# A minibinder against a bacterial acyl-CoA thioester hydrolase

The starting design was a 79-residue minibinder that laid a strand and a helix against a bacterial acyl-CoA thioester hydrolase.

Target sequence: MAFKLFSYPLVIKETYLDTFGHVNNAAYLTILEEARWDLITQNGYGLTKIQETGLGPTILEIKLSFLKELCLREKAVIETQMISYEKKIGKLSQKIVRGSDICCVAELVIGLFNMHERKLVMPTPEWLYAVGIAFSQ

Starting binder: NLMATRNRSYNGYSIRMDIRLRRREDGDEEIDEYVFTIRQTGPEITVKLILPAPVSFGMTEADAFDAARTLIDQLDRLQ

Predicted complex (target, then binder):
């Protein structure tokens, strides 16, 4: 099983800042979510696909570590990569990187949710592809 | 360990925030970690948000709750 690394470029904008000129802590969750939506959408699992199948992503746990401050107009990259996917449970890592600095790390526990049955389900081949999992031949 | 707990409701979710405190070298206490347990009313769905030690950037309890509410908004978008 191989896990593809995805990169999402980011520039720190005024709308992310609190009244002290620092990135609002909640904005990190918004930025990280944007990177995840971009990832699955470019791989064919966007909102339309979720609506058609009734199978969409869910979050079971996020651990969000703030390591270094990000400042206005800094250029960063959000790196997203699955760590593992065993049965119904996927583990995913996101990092916000500025040059050689790791500024923020998110460790997520995720799954594929059947919205009609209100249950976690086994990942489909389409979902595995969408999150960057490839099987070796 | 020093622990405090806060409870709030938001958009039909219950939010439990567990706060771990630690003593600084000058003797004052500071917030070391926030752990949220988020549950939707009705069919129980539990989501955990962890803001681990040390809590950086001078995050207040209000800031931490903003993060929890932001996560809830993301979860709610697919319902």
């Amino acid at each position: 099983m191989a896990f593809k690394l995805f990169s999402y470029p980011l520039v720190i904008k005024e709308t992310y800042l609190d009244t002290f000129g620092h990135v609002n802590n909640a904005a990190y969750l918004t930025i990280l979510e944007e990177a995840r939506w971009d990832l699955i959408t470019q791989n064919g699992y966007g909102l339309t696909k979720i609506q058609e199948t009734g199978l969409g992503p869910t979050i079971l746990e996020i651990k969000l570590s703030f390591l270094k401050e990000l400042c206005l107009r800094e250029k960063a990259v959000i790196e997203t990569q699955m760590i593992s996917y065993e049965k119904k449970i996927g583990k995913l890592s996101q990092k916000i990187v500025r040059g050689s600095d790791i500024c923020c790390v998110a460790e997520l526990v995720i799954g594929l949710f059947n919205m009609h049955e209100r249950k976690l389900v086994m990942p489909t081949p389409e979902w595995l592809y969408a999150v960057g999992i490839a099987f070796s031949q | 360990n020093l622990m405090a707990t806060r409870n709030r409701s938001y958009n039909g979710y219950s939010i439990r925030m567990d706060i771990r405190l630690r003593r600084r070298e000058d003797g004052d206490e500071e917030i070391d970690e926030y752990v949220f347990t988020i549950r939707q009313t009705g069919p129980e769905i539990t989501v955990k948000l962890i803001l681990p030690a040390p809590v950086s950037f001078g995050m207040t309890e209000a800031d931490a709750f903003d993060a929890a509410r932001t996560l809830i908004d993301q979860l709610d978008r697919l319902q």

The binder's fourth strand paired with a target strand, Lys48 and Ile50 making backbone hydrogen bonds to target Leu60, Ile62 and Leu64. The binder's helix lay against target Leu29, Glu33 and Trp37, and a loop reached target Phe66.

All structures and binding effects described here were computed predictions rather than measurements. Each trial edited the best design so far, and only improvements were carried forward.

## The helix and the end of the paired strand

Trial 1 changed threonine 70 to glycine and glutamine 74 to arginine. In simulations, the variant bound far less favorably than the starting design. Thr70 had touched target Leu29, while Gln74 had hydrogen-bonded to that residue's backbone and touched target Glu33. The variant could not be placed reliably. Glycine may have loosened the helix, or arginine may have fitted poorly.

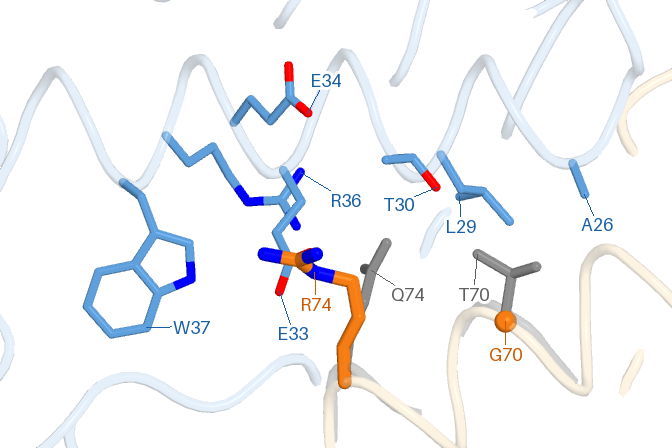
Threonine 70 to glycine and glutamine 74 to arginine, overlaid on the earlier pose near target Leu29 and Glu33, with old side chains gray, new ones orange and target residues blue. Each close-up shows one of several predicted models, with close polar atoms joined by dashes; the description keeps to bonds found in a majority of the models.

Trial 2 changed proline 52 to valine. According to the model, this greatly increased binding, and the edit was kept. Pro52 had rested against target Lys63. Val52 made backbone hydrogen bonds with target Leu64 and Phe66 and touched Ser65, while binder Ala53 gained contact with target Phe66. Proline lacks a backbone amide hydrogen, so replacing it probably let the strand pairing extend.

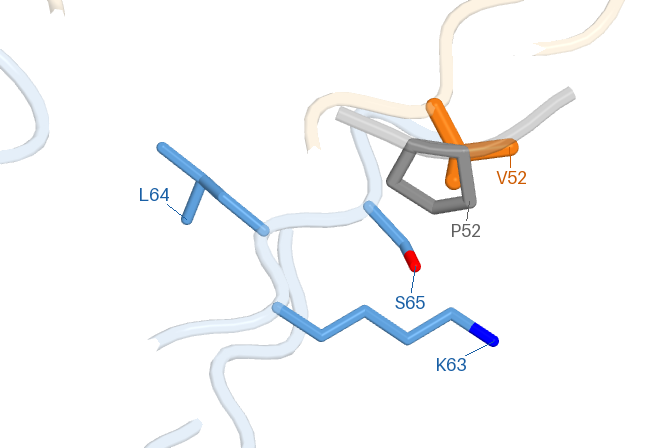
Proline 52 to valine, beside target Lys63, Leu64 and Ser65.

Trial 3 changed arginine 77 to methionine and glutamine 79 to glutamate. If adopted, the edits were predicted to roughly match the best design so far. Position 77 traded a salt bridge with target Glu33 for packing against Trp37, while position 79 turned a hydrogen bond with target Arg118 into a salt bridge. Loss and gain may have cancelled.

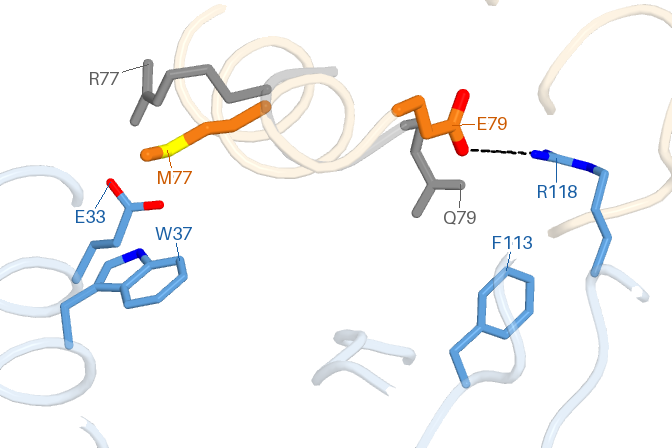
Arginine 77 to methionine and glutamine 79 to glutamate, near target Glu33, Trp37 and Arg118.

Trial 4 changed alanine 53 to valine and glutamine 79 to leucine. The computed consequence was a large loss of binding. Val53 still touched target Phe66, but Leu79 lost the hydrogen bond to target Arg118. The binder shifted and, despite new contacts elsewhere, its Met59 left target Asn25 and Phe66 and its Thr70 left target Leu29. Either edit could have been responsible.

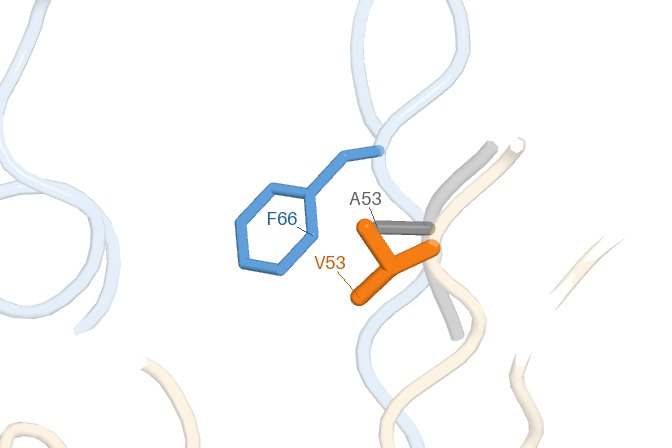
Alanine 53 to valine, beside target Phe66.

Trial 5 changed glutamine 74 to lysine. Relative to the best design so far, this weakened the predicted association. Lys74 formed a salt bridge with target Glu33 and a hydrogen bond to Thr30, but lost glutamine's bond to the target Leu29 backbone. Binder Leu71 also left target Ile62. The neutral amide apparently suited this site better than a positive charge, consistent with trial 1.

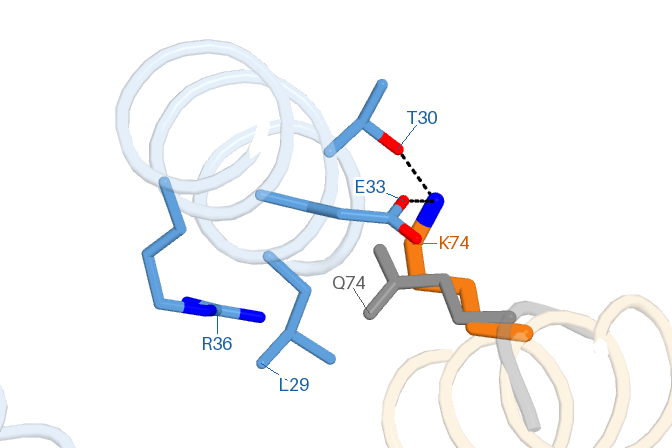
Glutamine 74 to lysine, near target Leu29, Thr30 and Glu33.

## The outer strands

Trial 6 changed arginine 22 to glutamate and glutamine 40 to leucine. Taken together, the edits appeared to favor binding in the model, and both were kept alongside Val52. Gln40 had grazed target Arg118, and neither new residue made a lasting target contact. Elsewhere, binder Glu44 gained a salt bridge with target Arg118, Val47 reached target Leu60, and Val52 left target Ser65. The benefit was presumably indirect and could not be assigned to either edit.

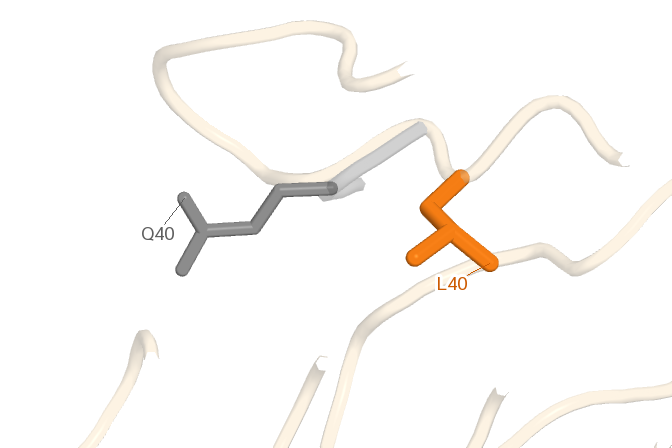
Glutamine 40 to leucine, with the old binder overlaid on the new pose and no target residue close enough to draw.

## Where the strand and helix meet the target

Trial 7 changed leucine 71 to isoleucine. The simulated variant bound about as favorably as the best design so far. Ile71 kept the contact with target Ile62 and added Leu29, while the binder's strand gained and lost some packing. Either hydrophobic isomer seemed to fit.

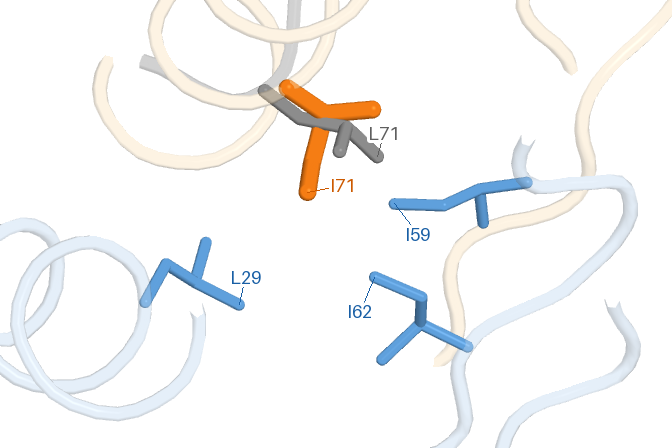
Leucine 71 to isoleucine, near target Leu29, Ile59 and Ile62.

Trial 8 changed arginine 8 to glycine and valine 47 to threonine. According to the model, binding was essentially unaffected. Position 8 never held the target steadily. Thr47, shaped much like valine, preserved the packing against target Ile59 and Leu60 and added a hydrogen bond to the Ile59 backbone, perhaps only repaying the cost of removing its hydroxyl from water.

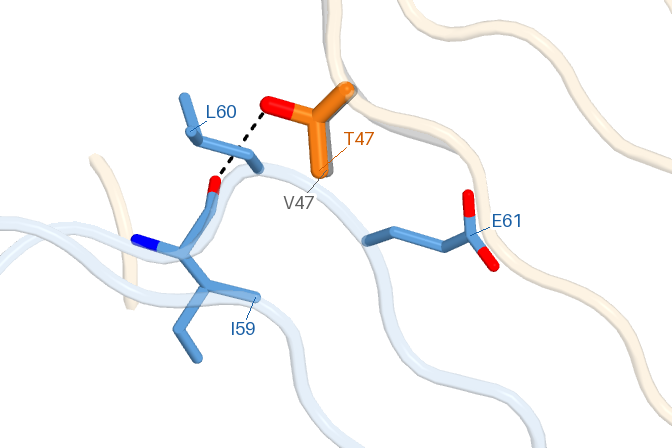
Valine 47 to threonine, beside target Ile59, Leu60 and Glu61.

Trial 9 changed aspartate 66 to threonine. Had it been kept, the edit was expected to leave binding about level. Both side chains merely brushed target Ala26, suggesting a peripheral position.

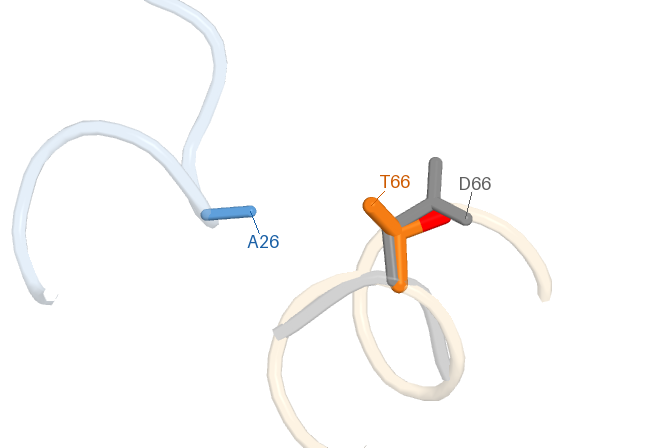
Aspartate 66 to threonine, near target Ala26.

Trial 10 changed leucine 51 to glutamine and alanine 67 to valine. The predicted result was no clear difference in binding. Gln51 retained contact with target Phe66 but lost Leu64. Ala67 had skimmed target Ala26 and Leu29, whereas Val67 packed against target Asn25. Added helix packing may have offset reduced strand packing.

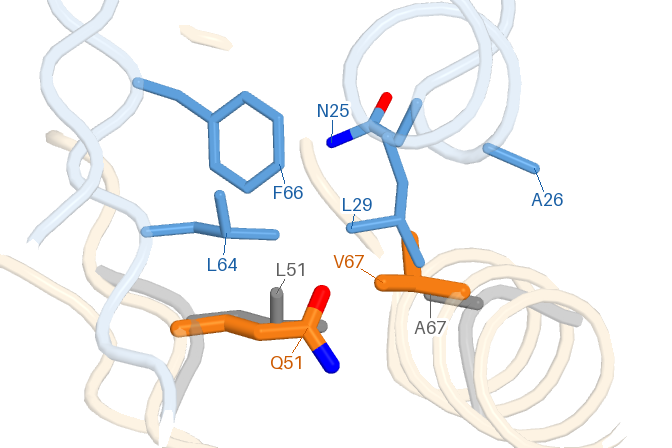
Leucine 51 to glutamine and alanine 67 to valine, near target Asn25, Leu64 and Phe66.

Trial 11 changed leucine 49 to histidine. Compared with the best design so far, the modelled association weakened. Leu49 had packed against target Ile62, and His49 touched both that residue and target Leu29. Despite the added contact, a polar ring probably suited these hydrophobic neighbors less well than leucine did.

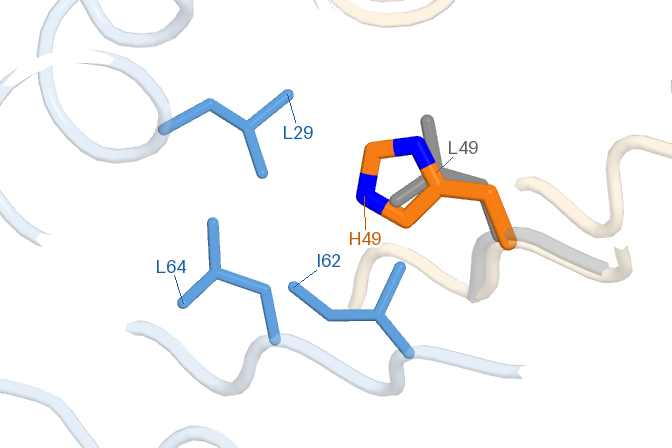
Leucine 49 to histidine, near target Leu29, Ile62 and Leu64.

Trial 12 changed lysine 48 to methionine and aspartate 63 to glutamate. As a pair, they appeared neutral for predicted binding. Met48 kept the backbone bonds to target Leu60 and Ile62, which required no lysine side chain, and still touched Glu61. Position 63 went from grazing target Asn25 to hydrogen-bonding with it, but approached the like charge of target Asp18, a possible counterweight.

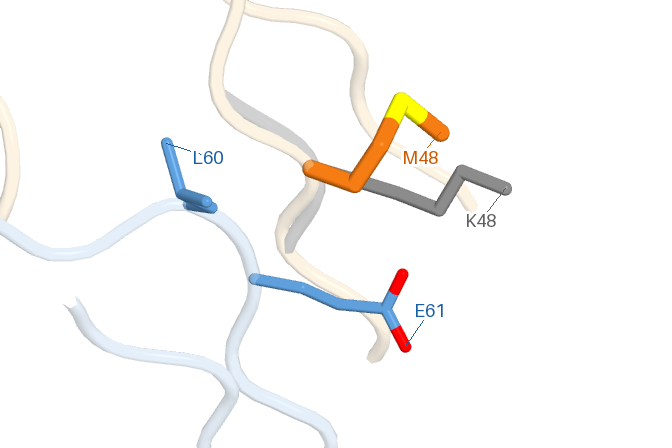
Lysine 48 to methionine, beside target Leu60 and Glu61.

## Around target Phe66

Trial 13 changed phenylalanine 57 to arginine and aspartate 66 to glutamate. In simulations, the variant bound about as well as the best design so far. Phe57 had lain along target residues Phe66 to Glu69. Arg57 still touched target Phe66, formed a salt bridge with Glu69 and hydrogen-bonded to Asn25, while binder Glu66 bonded to target Asn24. Polar contacts seemingly substituted for aromatic packing.

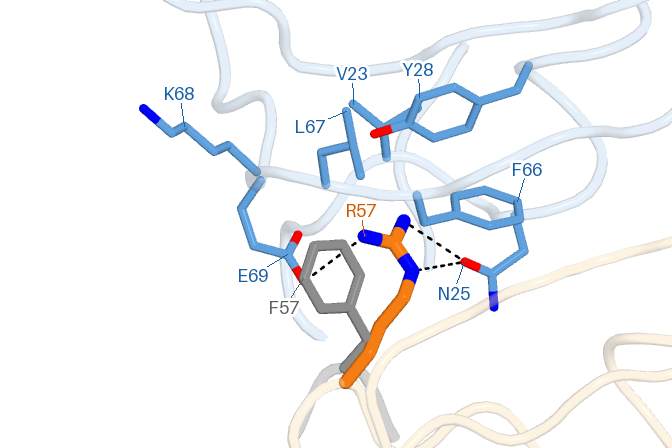
Phenylalanine 57 to arginine, near target Asn25, Phe66 and Glu69.

Trial 14 changed methionine 59 to leucine. The model indicated little effect on binding. Leu59 stayed against target Asn25 but no longer reached Phe66, suggesting that this particular contact was dispensable.

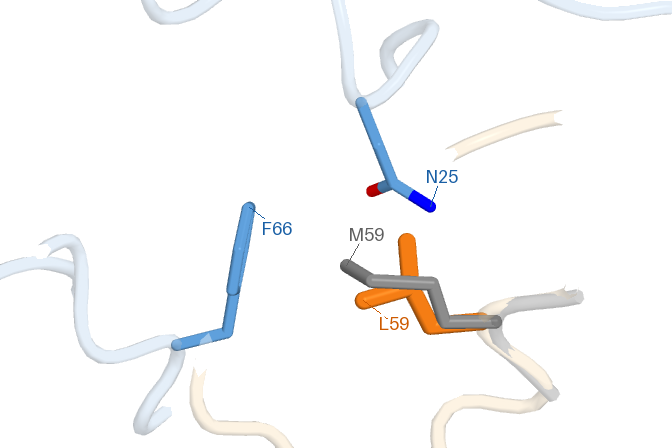
Methionine 59 to leucine, near target Asn25 and Phe66.

Trial 15 changed alanine 53 to glycine. If retained, this edit was expected to roughly equal the best design so far. Removing the methyl group left only a glancing contact with target Phe66, so that packing probably contributed little to the gain in trial 2.

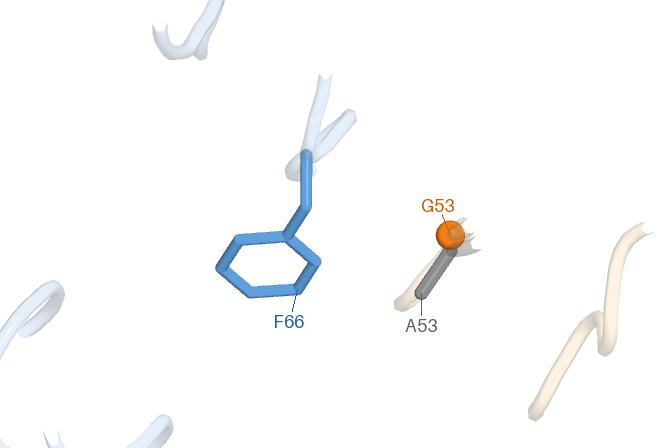
Alanine 53 to glycine, beside target Phe66.

## Along the paired strand and the facing helix

Trial 16 changed isoleucine 50 to leucine. The computed effect on complex formation was negligible. Both residues made backbone bonds with target Ile62 and Leu64 and leaned against Lys63, so side-chain branching seemed unimportant here.

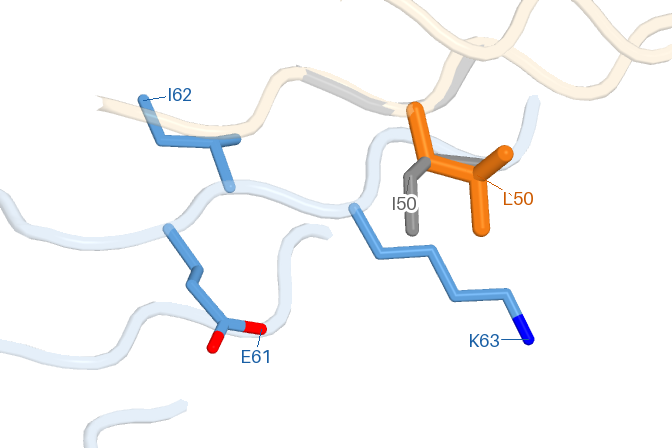
Isoleucine 50 to leucine, beside target Glu61, Ile62 and Lys63.

Trial 17 changed isoleucine 45 to phenylalanine and alanine 67 to methionine. Relative to the best design so far, the predicted association hardly changed. Both old residues had made only faint contacts. Phe45 reached target Phe113, and Met67 spread across target Asn25, Ala26, Leu29 and Phe66, although binder Val47 and Phe57 lost some packing. The contacts did not clearly explain the lack of gain.

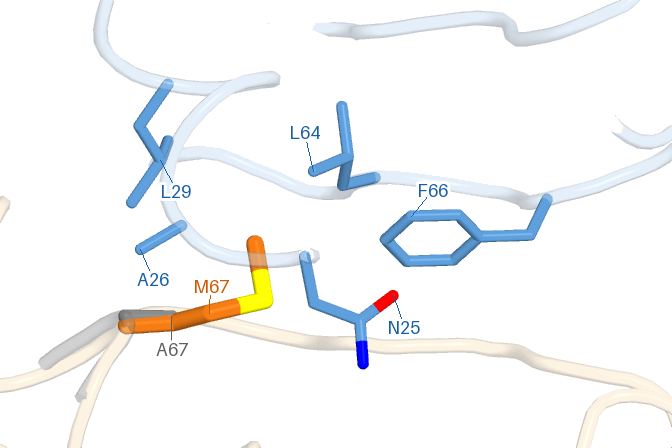
Alanine 67 to methionine, near target Asn25, Ala26, Leu29 and Phe66.

## The interface as a whole

The best design overall came from trial 6 and combined proline 52 to valine, arginine 22 to glutamate and glutamine 40 to leucine. It was predicted to bind far better than the starting design, with a confidently modelled interface.

Final binder: NLMATRNRSYNGYSIRMDIRLERREDGDEEIDEYVFTIRLTGPEITVKLILVAPVSFGMTEADAFDAARTLIDQLDRLQ

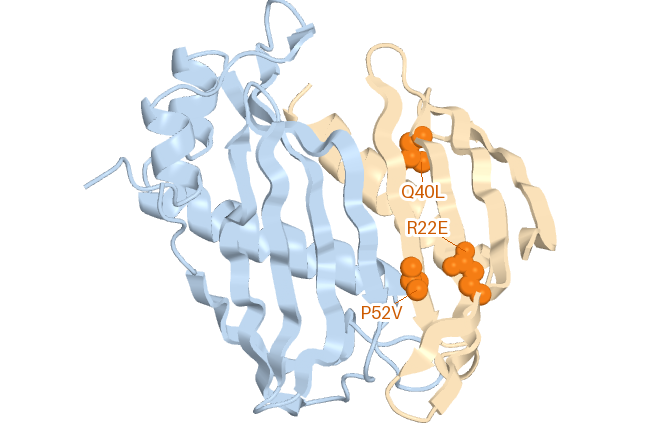
The final complex, with the target pale blue, the binder pale orange and side chains that differ from the start as orange spheres.

The predictions favored a binder strand whose backbone at positions 48, 50 and 52 paired with target Leu60 through Phe66. Side chains at 48 and 50 could vary, but valine was much preferred to proline at 52, and hydrophobic leucine to histidine at 49.

On the binder's helix, the favored arrangement had an aliphatic residue at 71, glutamine at 74 bonding to target Leu29 and Glu33, and Leu78 against target Trp37. Binder Glu44 and Arg77 made salt bridges with target Arg118 and Glu33, though neither was tested alone. Binder positions 57 and 59 tolerated the substitutions tried.

The predictions argued against a positive charge at 74 and, less certainly because they came in paired edits, against glycine at 70, valine at 53 and leucine at 79. They favored extended backbone pairing and matched polarity over simply adding contacts.